# Substitutions in a minibinder against ribosylnicotinamide kinase

The starting design was a helical, 71-residue minibinder modelled against ribosylnicotinamide kinase from Pseudomonadota.

Target: MTSICFHGAESTGKTVLIRQLAEEYGCPWVPEYGRTYAEERGTDFSMDDLLAIARGQDEAMQEAAQQAPALLMLDTDPLMTAAWAQMLFGEIPDELLSYPKADHYLLFEPDVPWKGDGTRMFGADDARHRFATIAEDMLVRTKVPFTRVSGGWRDREIQARDAIAARVAGAGEDRVDV

Starting design: MSEEELREVLRGMVERASRLAVGEEARRFFRIVRRIIRRGKLEQLRRLRRLLTRAFMFGEWDEEAFRRLTQ

Computed backbone of the complex, before any changes:
Amino acid sequence: MTSICFHGAESTGKTVLIRQLAEEYGCPWVPEYGRTYAEERGTDFSMDDLLAIARGQDEAMQEAAQQAPALLMLDTDPLMTAAWAQMLFGEIPDELLSYPKADHYLLFEPDVPWKGDGTRMFGADDARHRFATIAEDMLVRTKVPFTRVSGGWRDREIQARDAIAARVAGAGEDRVDV
Amino acid sequence: MSEEELREVLRGMVERASRLAVGEEARRFFRIVRRIIRRGKLEQLRRLRRLLTRAFMFGEWDEEAFRRLTQ
């Protein structure tokens, strides 16, 4: 099984792409649990809420992995919850960094297209870029393998396809037929 | 969460969000946000926290809701 985690702050663009690619590859994907959690309970999170989100996300991933799919796509995992903990509280419980990791991460960088459409979310864009830096730090400090995904929609789709194809091909090459 | 606990949470979020901010537009934005944190009532602080949290976690920004907080 090869697992690919879609990581980054741009959940709308990221979620659309993971749905499209999962359908194309015919593989399962695990939705972002934190959004569902927030829609039901609001965004007045305590640290206990973040710990619950991470456990729920990991449980969903473990359940999907038990089906032993050749390819599994994750719309975030507990490393993204760790980024939220850092941003919201300035601390990261060790538990958030200790969950099982995906085989590869796609780091979705904030898109600069807001400048291109003439509309800019003043200050909010800076906050999103700062949060994207924190999200990247979770990948770097845990030493997981990742590929950056950036630019326009077409570029992001191509970059994601290429990275997934390389990981799937590499997984086949690493296996020894008996 | 008490009003003062919520101010402290918001101050921390803004400090972390503004650490790498550059340019006059970003500095102006964070000045406005810090003023809301300093002077806001509990419900205004809850609304600000929701706005910032949604921006950080989901990349969503409700500009109209933000403008209401500055009035």

The binder's first helix lay against target M87 and L88, with binder R16 hydrogen bonding to the backbone there. Its second helix met target F122, G123 and D126, while its third placed M57 against target F45 and W84, and F58 against target G34, R35 and A38.

Nothing was measured in the lab: all structures and outcomes came from computational prediction. Each round was compared with the parent sequence, the best design up to that point.

## Round 1: L20F and T53I

Of the parent sequence and the L20F/T53I variant, neither was the better predicted binder. Loop residue F20 only grazed target R130, and I53 in the third helix met target T43 and L88, as the threonine had. Neither substitution was kept.

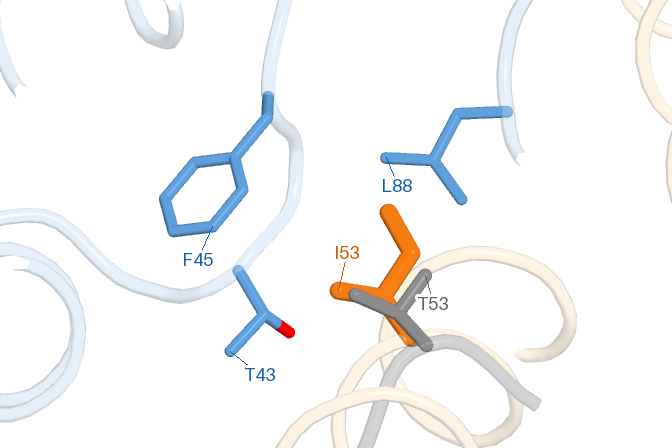
T53I beside target T43, F45 and L88, with the old side chain gray, the new one orange and target residues blue. In every panel, a dashed line is a polar contact in that particular model; the discussion ignores those that don't recur across predictions.

## Round 2: R16Y and R49K

With R16Y and R49K, the interface was predicted to bind far worse, and both were dropped. R16 had hydrogen bonded to the backbone of target Q86, M87 and L88, and R49 to that of target F45. The variant could not be placed reliably, but tyrosine cannot reproduce arginine's fan of hydrogen bond donors, making it the likelier culprit.

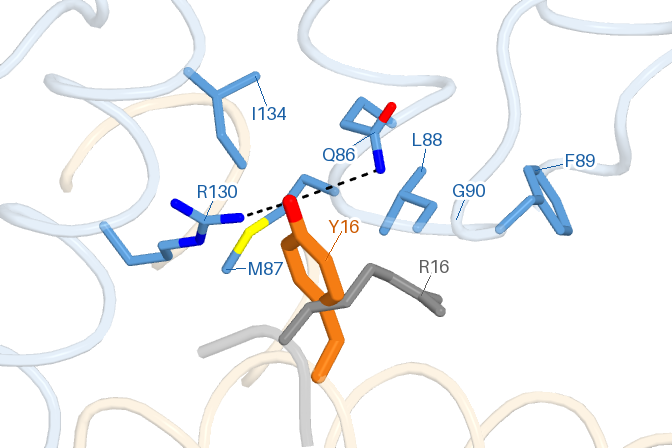
R16Y near target Q86, M87, L88 and R130.

## Round 3: R19E, F56L and W61L

After R19E, F56L and W61L, the binder was expected to hold the target more loosely, so the parent sequence stayed. R19 had sat near the like charge of target R130, F56 against target M87 and A127, and W61 against target M121 and A124. Shrinking both aromatics may have cost packing, though the variant's position was too uncertain to tell.

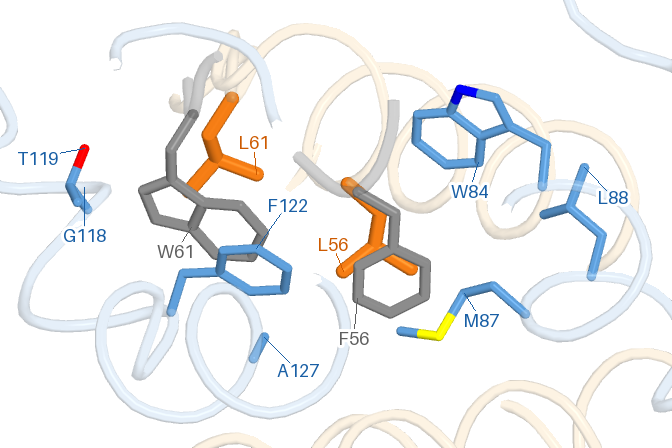
F56L and W61L near target M87, L88, F122 and A127.

## Round 4: L20F and F56L

The L20F/F56L variant lost predicted affinity and was set aside. It had no dependable modelled arrangement. Since L20F had been tolerated in round 1, suspicion fell on removing the F56 ring from target M87 and A127.

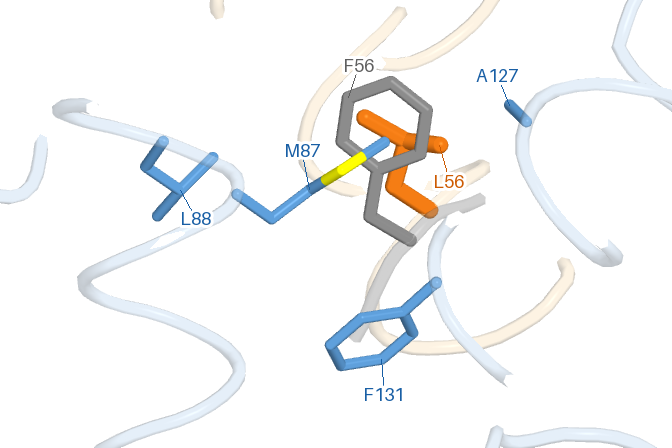
F56L beside target M87, L88 and A127.

## Round 5: R19E, L20F and R49K

With R19E, L20F and R49K, predicted affinity went up, and all three entered the parent sequence. E19 replaced a like-charge pairing with a salt bridge to target R130, against which F20 also settled. K49 kept the hydrogen bond to the target F45 backbone and added a salt bridge to target D44. Better charge matching plausibly helped, though no single substitution could be credited.

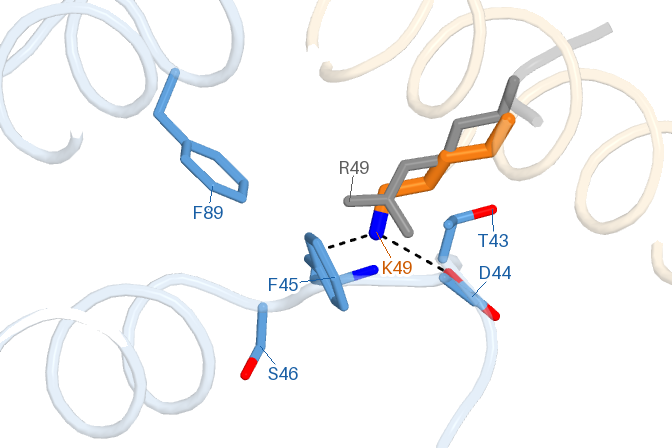
R49K beside target D44 and F45.

## Round 6: R54Y, M57N and W61I

In the R54Y/M57N/W61I variant, predicted recognition of the target was far poorer, and none was retained. R54 had only brushed target A38 and T43, W61 had rested on target M121, and M57 on target F45 and W84. No trustworthy arrangement emerged, but a short, polar asparagine seemed a poor partner for those two aromatic rings.

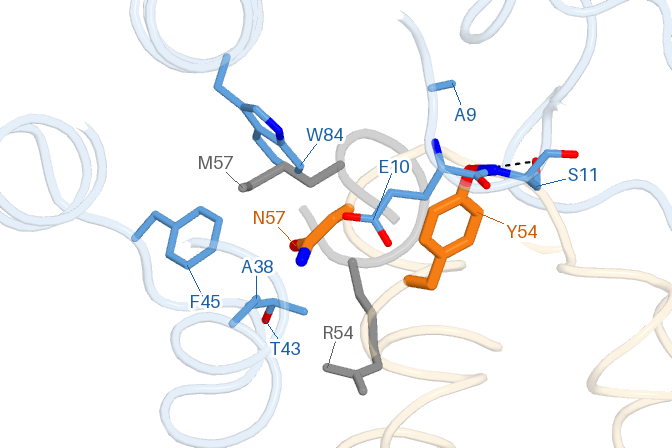
M57N and R54Y near target A38, T43, F45 and W84.

## Round 7: A21M

Between the parent sequence and the A21M variant, the better predicted binder was the parent, which stayed. In its loop, A21 had touched target D126, whereas methionine reached target M121, F122 and A127. Binder E25, F29 and F30 lost contacts with target F122 or G123, suggesting that the longer side chain displaced the second helix.

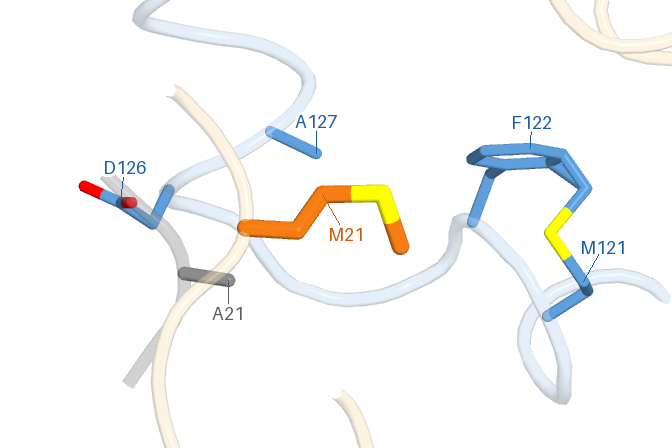
A21M among target M121, F122, D126 and A127.

## Round 8: G59E

With G59E, the interface was predicted to bind better, and the substitution was kept. The glycine, just past the third helix, had hardly reached target E10, S11 and W114. Glutamate lay against all three, hydrogen bonded to target S11 and formed a salt bridge with target R128. It apparently filled a vacant site with the charge that arginine favors.

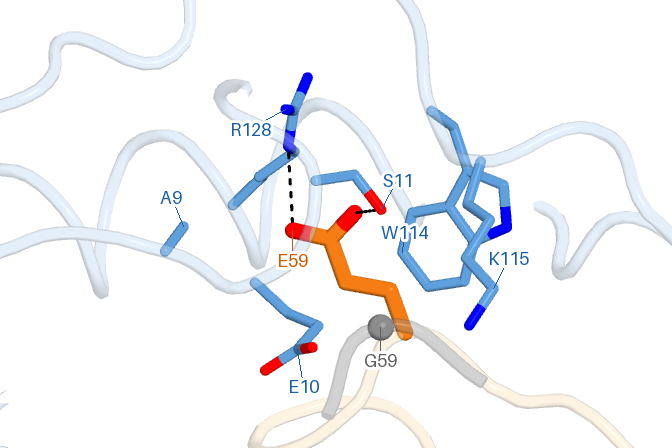
G59E among target E10, S11, W114 and R128.

## Round 9: A26Y and E59G

After A26Y and E59G, the modelled hold on the target was far looser, and both were discarded. Returning to glycine removed the bonds to target S11 and R128, which probably explained part of the drop. In the second helix, Y26 leaned on target F122 and D126, while binder F29 lost its contact with target F122. The tyrosine's own effect was not isolated.

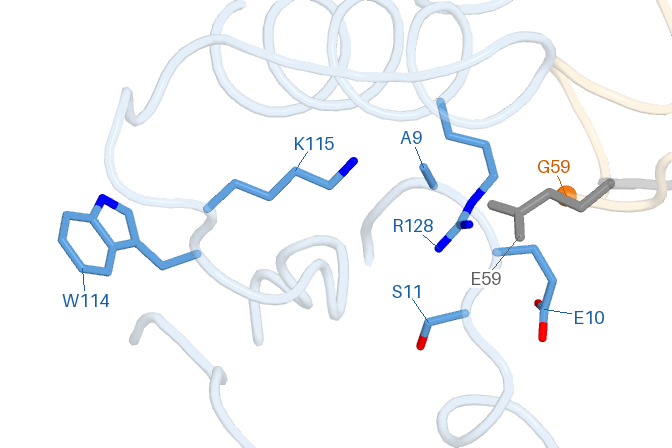
E59G near target S11, W114 and R128.

## Round 10: A55F and F56L

The A55F/F56L variant gained predicted affinity and became the parent sequence. Position 55 moved from target M121 to target A124 and A127, while L56 kept target M87, gave up target M121 and A127, and reached target L88. F56L had featured in two setbacks; here the neighboring ring may have compensated by covering target A127, although the parent had also changed.

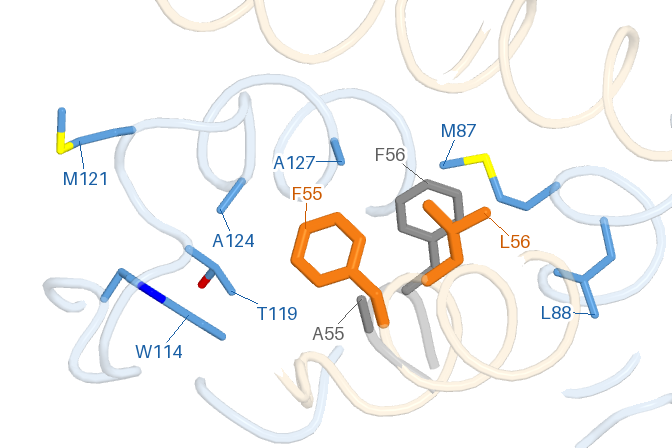
A55F and F56L near target M87, L88, A124 and A127.

## Round 11: A26S and W61L

With A26S and W61L, predicted affinity rose, and both were carried forward. S26 sat against target G123 and D126, which alanine had only skimmed, and the backbone of binder V22 and G23 gained hydrogen bonds to target D126. W61 had by then lost steady target contact, whereas L61 met target F122. Either substitution could have supplied the gain.

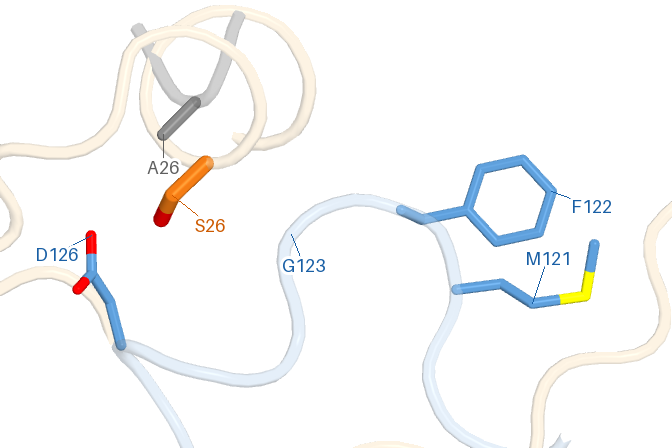
A26S beside target F122, G123 and D126.

## Round 12: T53I

With T53I alone, predicted recognition was better, and isoleucine was adopted. Both residues touched target T43, F45 and L88, so the contacts offered little explanation, though isoleucine may suit this largely nonpolar patch. The neutral result in round 1 had involved an earlier parent and a second substitution.

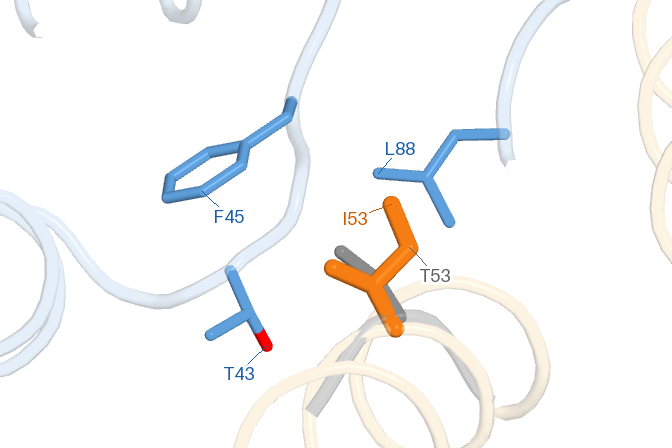
T53I against target T43, F45 and L88.

## Round 13: A17G and M57V

Against the A17G/M57V variant, the parent sequence was by far the better predicted binder and was retained. V57 still met target W84 and L88 but no longer reached target F45. Position 17 had little target contact either way, though glycine can destabilize a helix. As in round 6, a shorter residue at 57 accompanied a large drop, without being tested alone.

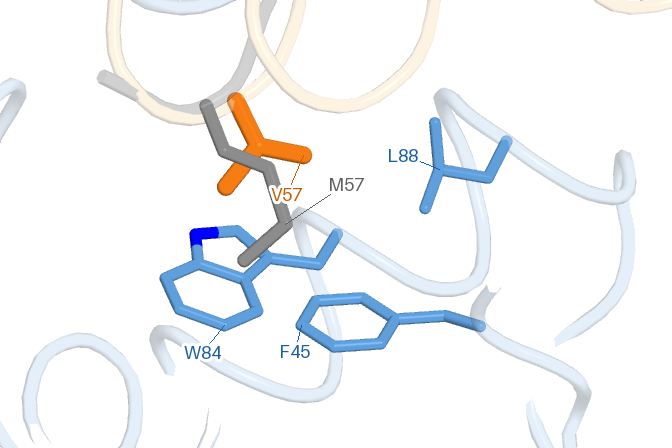
M57V beside target F45, W84 and L88.

## Round 14: S26R and F58W

With S26R and F58W, the interface was predicted to bind far worse, and neither was kept. R26 lost serine's hydrogen bond to target D126 and found no steady partner, while binder A21 and G23 also lost contact with that aspartate. W58 kept phenylalanine's contacts, added target E10 and hydrogen bonded to target E32, but binder E59 lost its contact with target E10. Either larger side chain could have disturbed the fit.

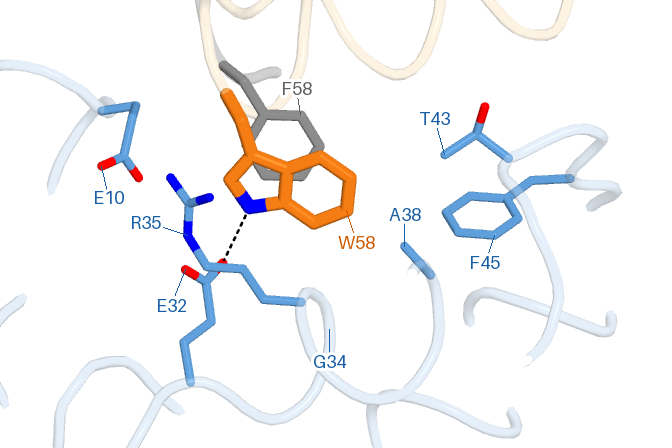
F58W near target E10, E32, G34, R35 and A38.

## Round 15: F66L

After F66L, the binder was expected to hold on about as tightly as the parent sequence, which remained unchanged. F66, in the fourth helix, had only grazed target F122, and leucine made no steady contact, so there was probably little to lose.

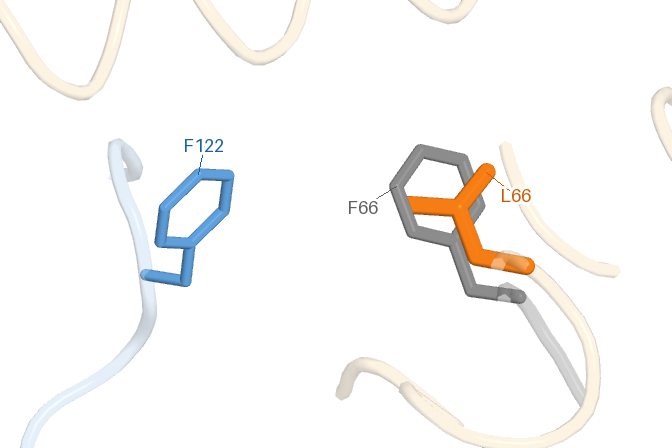
F66L near target F122.

## The final design and the target's preferences

The best design came from round 12 and carried R19E, L20F, A26S, R49K, T53I, A55F, F56L, G59E and W61L. It was predicted to bind far better than the start, with a confidently modelled interface.

Final design: MSEEELREVLRGMVERASEFAVGEESRRFFRIVRRIIRRGKLEQLRRLKRLLIRFLMFEELDEEAFRRLTQ

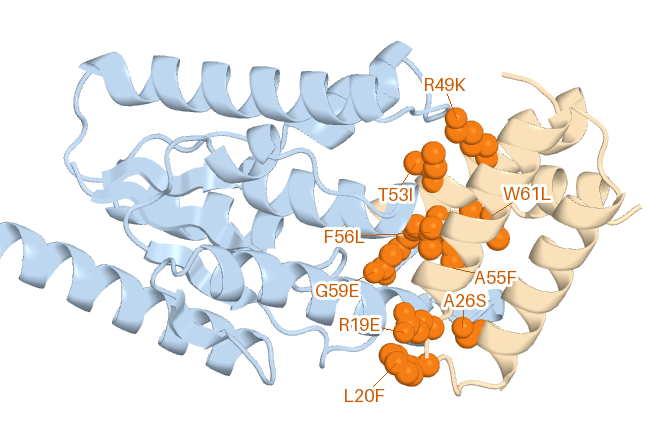
The final complex, with the target pale blue, the binder pale orange and side chains that differ from the start as orange spheres.

The predictions favored a nonpolar third-helix face: I53, L56 and the long M57 over the patch formed by target F45, W84 and L88, with F55 at target A124 and F58 along target G34, R35 and A38. Around it they favored complementary charges, with binder E19, E59 and E60 opposite target R130, R128 and R35, and binder K49 opposite target D44. Binder R16 bonded to the target backbone, while the small A21 and S26 sat close to target D126. Only G59E and T53I were shown to help on their own.

The predictions argued against methionine at binder position 21 and glycine at 59. Less certainly, because the substitutions came in groups, they disfavored replacing R16, shortening M57, enlarging F58, putting a bulky residue at 26, or shrinking F56 without a ring at 55.